The starting design is an antibody Fv set against a SnoaL-like domain from Arachnia propionica. All structures and binding effects described here are predicted by computation, and none has been measured.

Target: MSDFRRKLAEFFDAENRRDWDNYREFLHPQVEWVLEEDVIKGRERYCETIVAAYAQSASRFRMHQMLEFEDGRRIATLLVDTDGRRSLDIFEFEDGLIRREWEYLLGCGADWNGRSLSYGRGQEDAGEIPL

Starting design: VH: EVQLVQSGAEVKKPGASVKVSCKASGYNFTLLDMHWVRQAPGQGLEWIGGIYFTVEKTKYRQKFQGRVTMTADTSTSTVYMELSSLRSEDTAVYYCARGMQPSGWYGLYGPLEVWGQGTLVTVSS VL: DVQVTQSPSSLSASVGDRVTITCRSSQSLLNGNDIDALSWYLHKPGKAPQLLIYEASKRASGVPDRFSGSGSGTDFTLTISSLQPEDFATYYCMQNRKRSYTFGQGTKVEIK

Predicted structure:
Amino acid sequence: MSDFRRKLAEFFDAENRRDWDNYREFLHPQVEWVLEEDVIKGRERYCETIVAAYAQSASRFRMHQMLEFEDGRRIATLLVDTDGRRSLDIFEFEDGLIRREWEYLLGCGADWNGRSLSYGRGQEDAGEIPL
Amino acid sequence: EVQLVQSGAEVKKPGASVKVSCKASGYNFTLLDMHWVRQAPGQGLEWIGGIYFTVEKTKYRQKFQGRVTMTADTSTSTVYMELSSLRSEDTAVYYCARGMQPSGWYGLYGPLEVWGQGTLVTVSS
Amino acid sequence: DVQVTQSPSSLSASVGDRVTITCRSSQSLLNGNDIDALSWYLHKPGKAPQLLIYEASKRASGVPDRFSGSGSGTDFTLTISSLQPEDFATYYCMQNRKRSYTFGQGTKVEIK
């Protein structure tokens, strides 16, 4: 597993645990979060936004698949949360930190392979997904 | 408790400007978008514009572009709306309204959950 | 800009009646998570507007169960299942899909 794959796995784990102190350590000070036509700029704004979004949500997500770009700097992730919401997130690293994230929202439904979220039970996630 | 408290009624002459304030309390001021909506006598609700703090953008309805300026003072948690070149048809009650706190990361553009008490602006010739 | 059009412009009804109001959008209001960015407001003279329904069908906190929203994409309906005396007001739909928000023209509900 590349160093960036490990870092992303730890990043998502921190998010799911609401460990915001460790979470922010993965973000470049000038990180950009691109969502549709909007860009959230800076680590402080990024963290403030994500903390508020989860303040009253018990939603958790897991990574179904992680795909490395040949440039050695970008990783695409296929995510699904406990409400069945899916996304494609592309992460770009700079100086070992997340410098940019493009998030493409893909709607609700079954998991990526047409199975219910119960297919992604903890033991299968731990053994199958590189997180 | 979340509150939006607006400045008092204004009487202006055509051609003047008016600046209405909206002081927010009870939440993290720069976390949620703030909007201005008006209702002229006998008319429906009309969105004027909004400040989207999370993405550092301000958007105005096209018909107000060039006459409206929305600003914020984070030290006092106050949003201002200034409308210039006033006309009699600008006579209305002006409301500030805050966007709803999103749940999860799937909504930057929330419905208007919390409203100020309204500010009557009268433009008399 | 996204336009939203309400109908009817006004209606008269008796206490206990079922009332329906429609809102039609010039563009789909579904976001990337298949959630409709359409909300409904109640407005009485001398009072601030009140959010009733958001995401097409979710009731805001404290809103009675007689208010319900339905529809998706471009066509939406607000239903009051049993009209009460306090429900006569003007009702507005609003789209919040993008940074530019749009209200419908309003529907005045009058008690016969």

Binder residues are marked HC (heavy chain) or LC (light chain) and numbered sequentially along each chain; unmarked residues belong to the target. CDR-H1 lies against helical Arg45, Glu48 and Ala52, while CDR-H2 reaches strand residues Asp38 and Ile40. CDR-H3 spans helix and strands, hydrogen-bonding to Ala52, Ala53 and Asp38 and touching Trp33, Leu35 and Arg85. CDR-L1 meets Arg85, Leu105 and Gly107, and CDR-L3 forms salt bridges with Glu36 and Asp38.

## Design 1

HC Y106S removes a ring resting on Arg85, and LC I35V shortens a side chain that grazes it. Predicted affinity is essentially unchanged, so the starting design stays. HC Ser106 has no stable contact and LC Val35 still grazes Arg85, suggesting that the ring is dispensable.

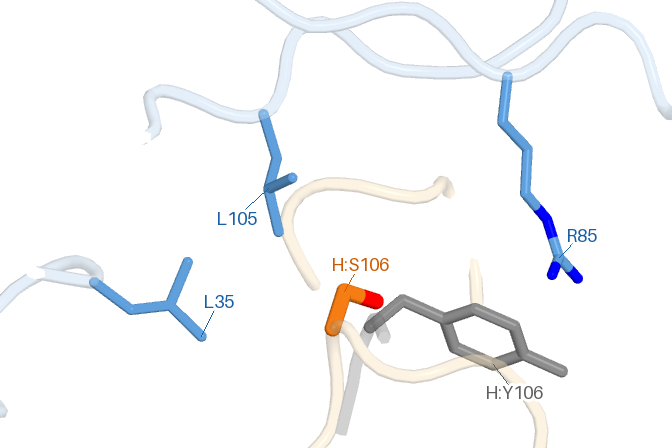
HC Y106S near Leu35, Arg85 and Leu105, with the old side chain gray, the new one orange and target residues blue. In every panel, a dashed line is a polar contact in that particular model; a bond that most other predictions lack is treated as absent in the text.

## Design 2

HC G104V alters a residue backbone-bonded to Ala53, and LC N33F one lying against Arg85 and Leu105. The design ranks about level and is set aside. Those contacts persist and HC Val104 also meets Arg85, so both sites appear to accept extra bulk.

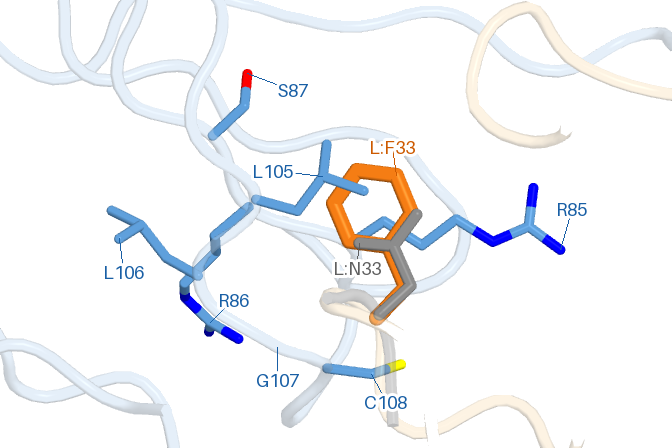
LC N33F beside Arg85, Leu105 and Gly107.

## Design 3

HC V55I enlarges a side chain touching Asp38, while HC Y106V replaces the ring on Arg85. Predicted affinity increases, and both changes carry forward. HC Ile55 still touches Asp38, HC Val106 has no consistent partner, and HC Leu108 loses Leu35. These contacts do not explain the gain.

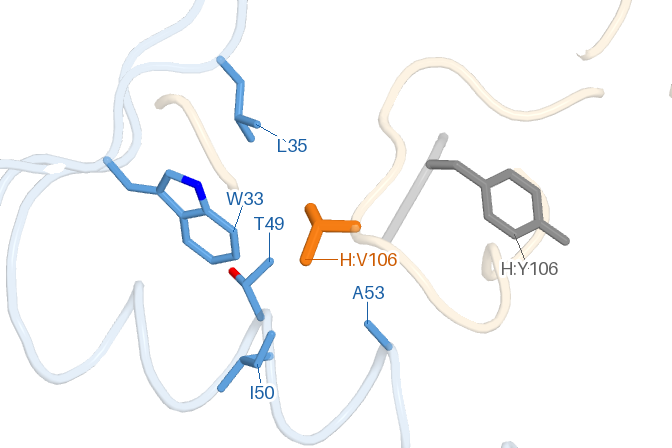
HC Y106V near Trp33, Leu35 and Thr49, with the old binder laid onto the new pose.

## Design 4

HC L31R replaces a leucine against Glu48 and Ala52, and HC F53K a phenylalanine whose backbone bonds to Arg45. The pair ranks far lower than the best design so far and is dropped. HC Lys53 keeps the bond and HC Glu56 gains a salt bridge to Arg45, but HC Arg31 only brushes its partners. Lost packing, or added positive charge near Arg45, may be responsible.

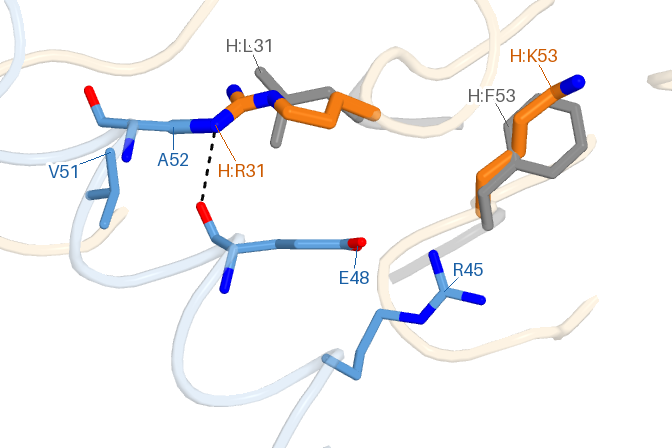
HC L31R and F53K with Arg45, Glu48 and Ala52.

## Design 5

HC E56D shortens an acid that hardly reaches Arg45, and HC Y109F strips the hydroxyl from a tyrosine hydrogen-bonded to Asp38. The result outperforms Design 3 in silico and replaces it. HC Asp56 forms a salt bridge with Arg45 and HC Leu108 gains Leu35 and Ile40, which may outweigh HC Phe109 only skimming Asp38.

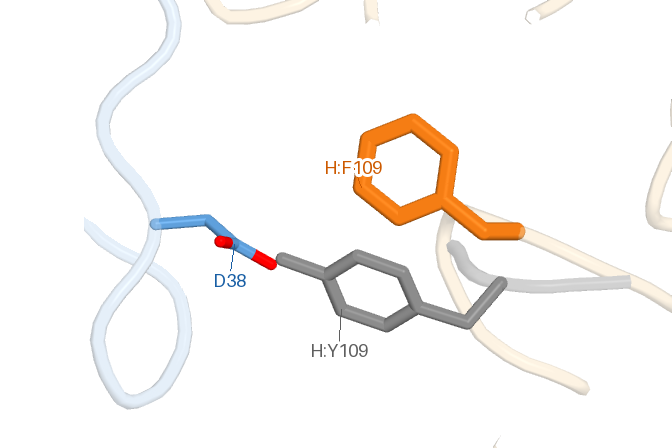
HC Y109F next to Asp38.

## Design 6

HC T30D and LC G32N change residues whose backbones bond to Arg45 and Gly107, respectively. Predicted binding holds steady, and neither is kept. Both bonds survive. HC Asp30 adds a salt bridge to Arg45 but sits near like-charged Glu48, while LC Asn32 bonds to Glu36 as LC Arg97 loses its bridge there. The gains and costs plausibly cancel.

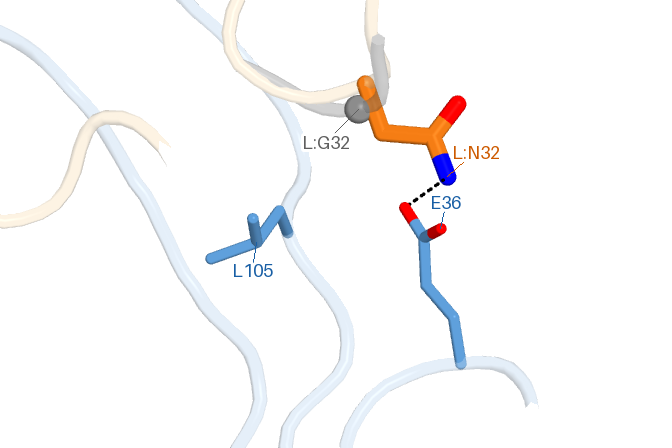
LC G32N with Glu36 and Leu105.

## Design 7

HC S103D replaces a serine grazing Ala53, and HC G104D the glycine bonded to its backbone. By the model, this design is far less likely to bind, and it is discarded. No reliable pose emerges, though burying adjacent carboxylates against the helix could be costly.

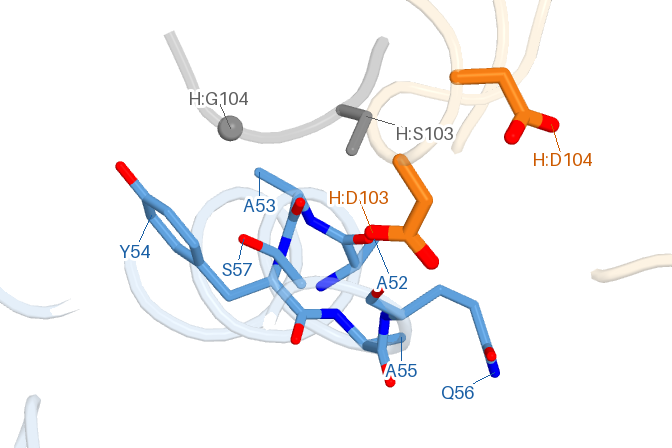
HC S103D and G104D laid onto the earlier pose, near Ala52, Ala53 and Tyr54.

## Design 8

HC L31Y replaces the leucine resting on Ala52, and LC R97H the arginine paired with Glu36. Predicted affinity decreases sharply, so Design 5 stands. HC Tyr31 lies against Glu48 instead, and LC His97 makes no lasting contact. Either lost interaction could contribute.

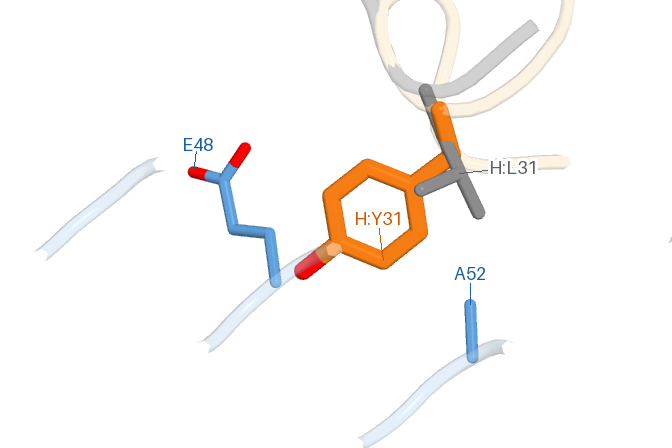
HC L31Y beside Glu48 and Ala52.

## Design 9

HC P102L replaces a proline skimming Ala52 and Ala53, while HC F109Y returns the hydroxyl to a ring just reaching Asp38. The pair is predicted to boost binding and becomes the best design so far. HC Tyr109 again hydrogen-bonds to Asp38, HC Leu102 grazes Ala53, HC Val106 gains Trp33, and HC Leu108 leaves Leu35 and Ile40. The restored bond may help, but Design 5 improved while losing it, so a reshaped loop is also plausible.

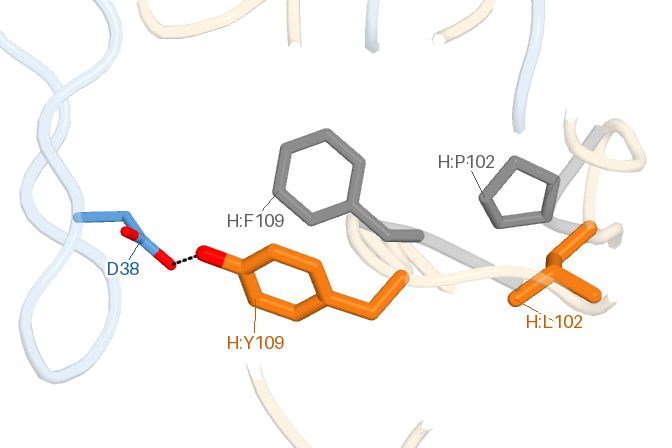
HC F109Y and P102L, shown with Asp38.

## Design 10

HC L31R, at the contact with Glu48 and Ala52, now accompanies LC N33E, at the contact with Arg85 and Leu105. The design underperforms heavily in silico and is dropped. LC Glu33 gains a salt bridge to Arg85 but loses Leu105. HC Arg31 again sits loosely and HC Gln101 slips off Ala52, suggesting that the bridge cannot repay the lost packing.

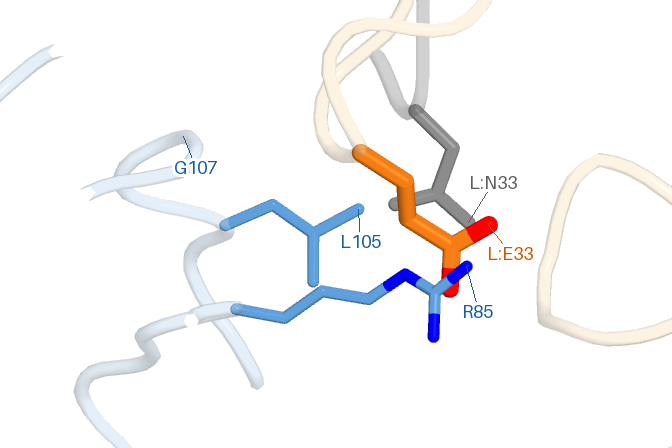
LC N33E near Arg85, Leu105 and Gly107.

## Design 11

LC N33I changes the residue against Arg85 and Leu105, and LC R97F an arginine now only brushing Glu36. This ranks lower and is not kept. LC Ile33 retains both partners, while LC Phe97 finds none. Although HC Lys57 gains a bridge to Asp38, HC Tyr109 loses its bond there and HC Thr54 leaves Ile40, so the cost may be indirect.

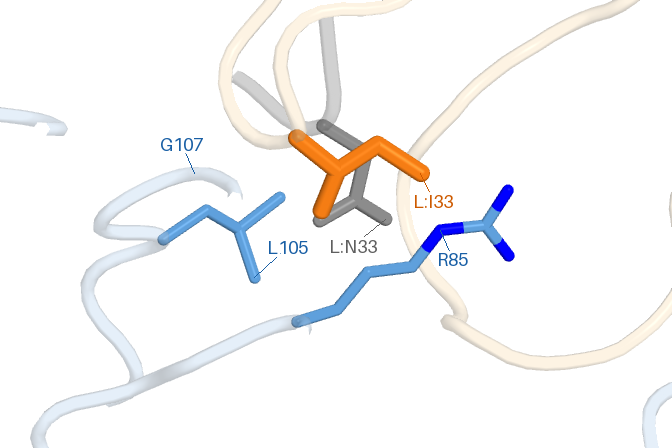
LC N33I with Arg85, Leu105 and Gly107.

## Design 12

HC T54Y and V106I enlarge side chains touching Ile40 and Trp33, respectively. Together they are predicted to diminish binding greatly and are discarded. HC Ile106 keeps Trp33 and adds Thr49, whereas HC Tyr54 only skims Ile40, Arg45 and Thr49. The ring may be too large to seat there.

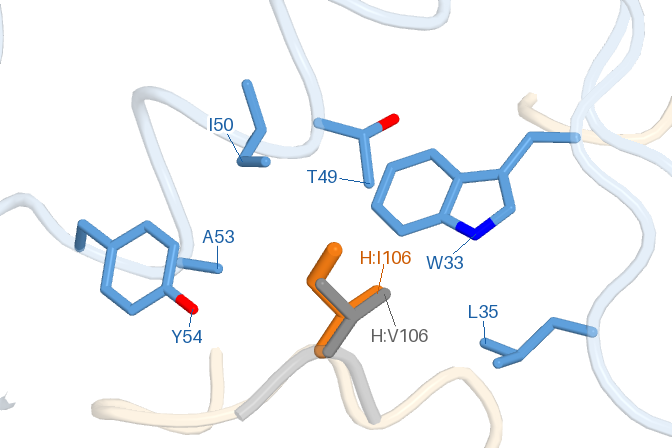
HC V106I among Trp33, Leu35 and Thr49.

## Design 13

HC L31M replaces the leucine on Glu48 and Ala52, and LC D34Y an aspartate bonded to the Cys108 backbone. Predicted affinity decreases, leaving Design 9 in place. HC Met31 holds only Glu48, and LC Tyr34 trades the hydrogen bond for contact with Gly107. Either loss could account for the decline.

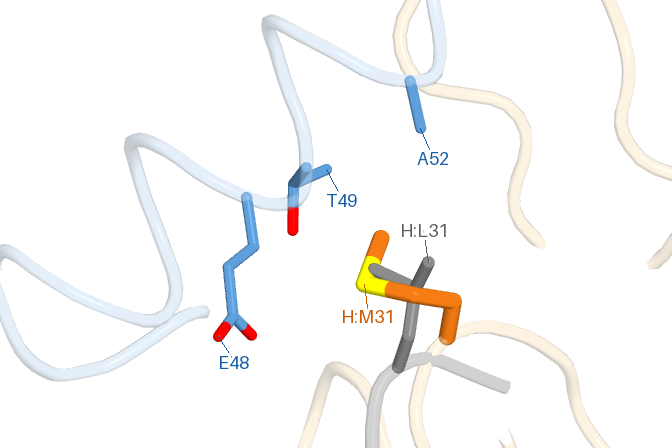
HC L31M near Glu48, Thr49 and Ala52.

## Design 14

HC F53G removes a ring from a position grazing Arg45, and HC G104S alters the glycine whose backbone bonds to Ala53 and Arg85. The design ranks far lower and is dropped. With no dependable pose, the cause is unclear. Valine was tolerated at HC position 104 earlier, so size alone is an unlikely explanation.

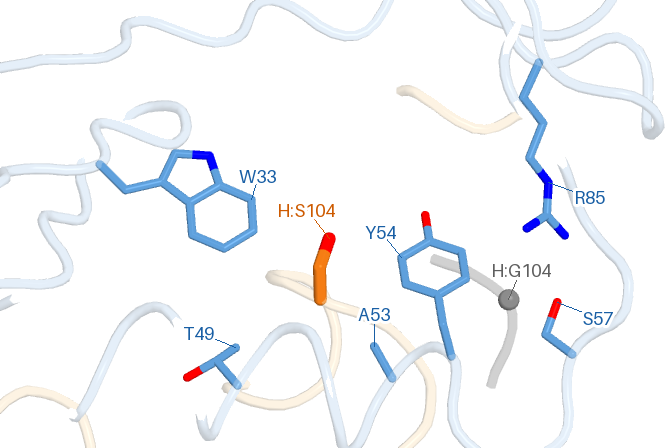
HC G104S laid onto the earlier pose, near Ala53, Tyr54 and Arg85.

## Design 15

HC N28K replaces an asparagine hydrogen-bonded to Glu48, and HC I55V reverts the isoleucine on Asp38. Binding is about as likely as before, by the model, and neither change is retained. HC Lys28 forms a salt bridge with Glu48 and HC Val55 still touches Asp38, apparently an even exchange.

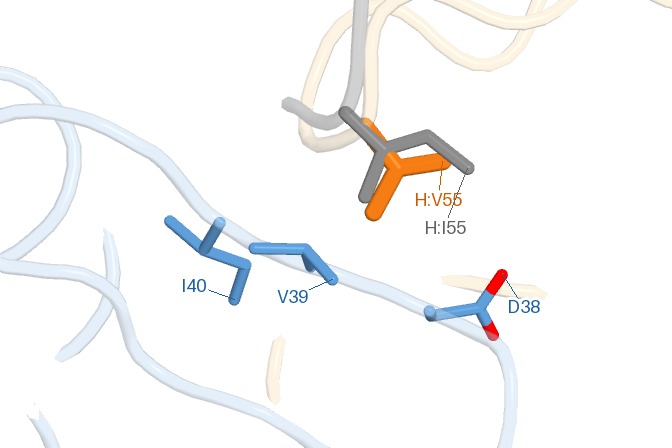
HC I55V alongside Asp38, Val39 and Ile40.

## Design 16

HC T54V changes the threonine on Ile40, and HC W105Y the tryptophan now on Arg85. The ranking hardly moves, so Design 9 stays. Both contacts persist, probably because valine keeps the branched shape and tyrosine an aromatic face. HC Val54 adds a backbone bond to Arg45, while HC Leu31 loses Ala52.

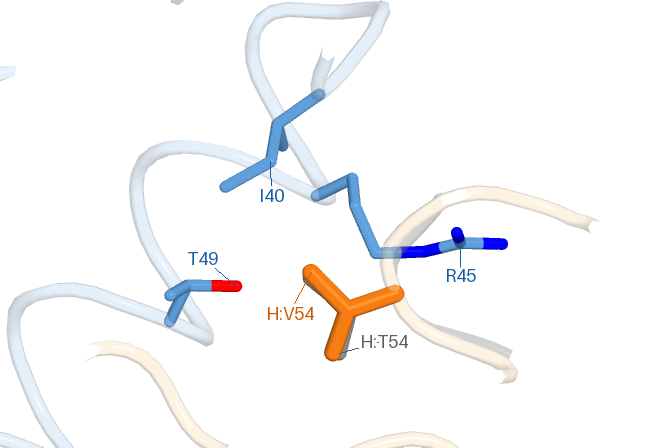
HC T54V with Ile40, Arg45 and Thr49.

## Design 17

LC R97Y and R99D replace arginines that just reach Glu36 and Glu37, respectively. Predicted affinity stays about level, and the changes are not adopted. Neither new residue holds a contact, while HC Lys57 bridges to Asp38. These arginines seem to contribute little in this pose.

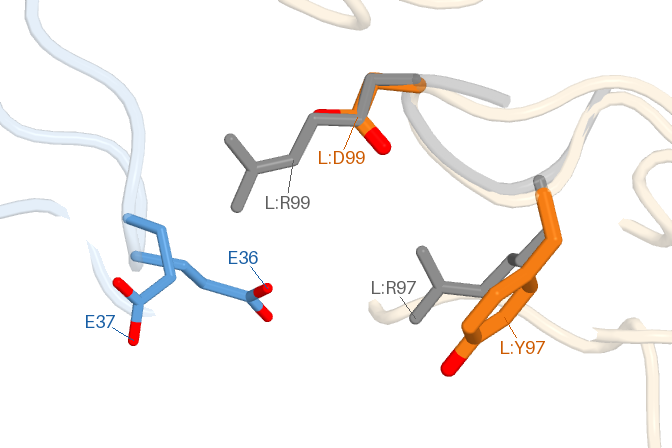
LC R97Y and R99D near Glu36 and Glu37.

## Overall result

Design 9 is the best overall, ranking far higher than the start with a confidently predicted interface. It carries HC V55I, E56D, P102L and Y106V.

Final design: VH: EVQLVQSGAEVKKPGASVKVSCKASGYNFTLLDMHWVRQAPGQGLEWIGGIYFTIDKTKYRQKFQGRVTMTADTSTSTVYMELSSLRSEDTAVYYCARGMQLSGWVGLYGPLEVWGQGTLVTVSS VL: DVQVTQSPSSLSASVGDRVTITCRSSQSLLNGNDIDALSWYLHKPGKAPQLLIYEASKRASGVPDRFSGSGSGTDFTLTISSLQPEDFATYYCMQNRKRSYTFGQGTKVEIK

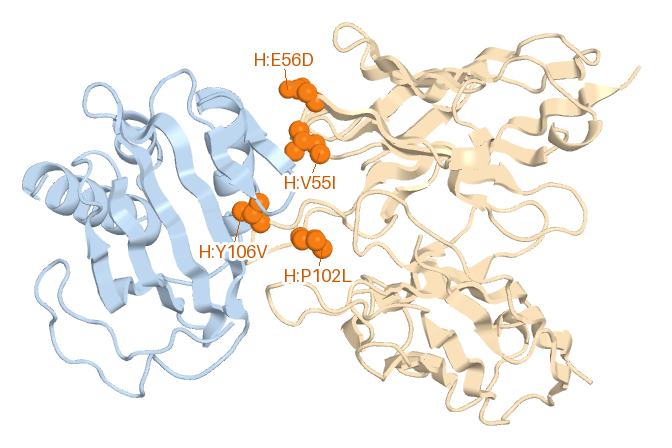
The final complex, with the target pale blue, the binder pale orange and side chains that differ from the start as orange spheres.

Because the changes come in pairs, preferences at single positions are inferences. On the helix, the predictions favor HC Leu31 against Glu48 and Ala52, since every design replacing it ranks lower. They also favor a polar partner for Glu48 at HC position 28, an aspartate near Arg45 at HC position 56, and backbone bonds from HC Gly104 to Ala53 and Arg85.

On the strands, they favor compact, branched side chains at HC positions 54, 55 and 106, facing Ile40, Asp38 and Trp33, and an aromatic at HC position 105 against Arg85. HC Leu108 and HC Tyr109 cover Asp38, while LC Gly32, LC Asn33 and LC Asp34 engage Gly107, Leu105 and Cys108. The predictions argue against a large ring at HC position 54, paired acids at HC positions 103 and 104, and possibly any loss of HC Phe53, and they give no reason to trade close packing for an extra salt bridge.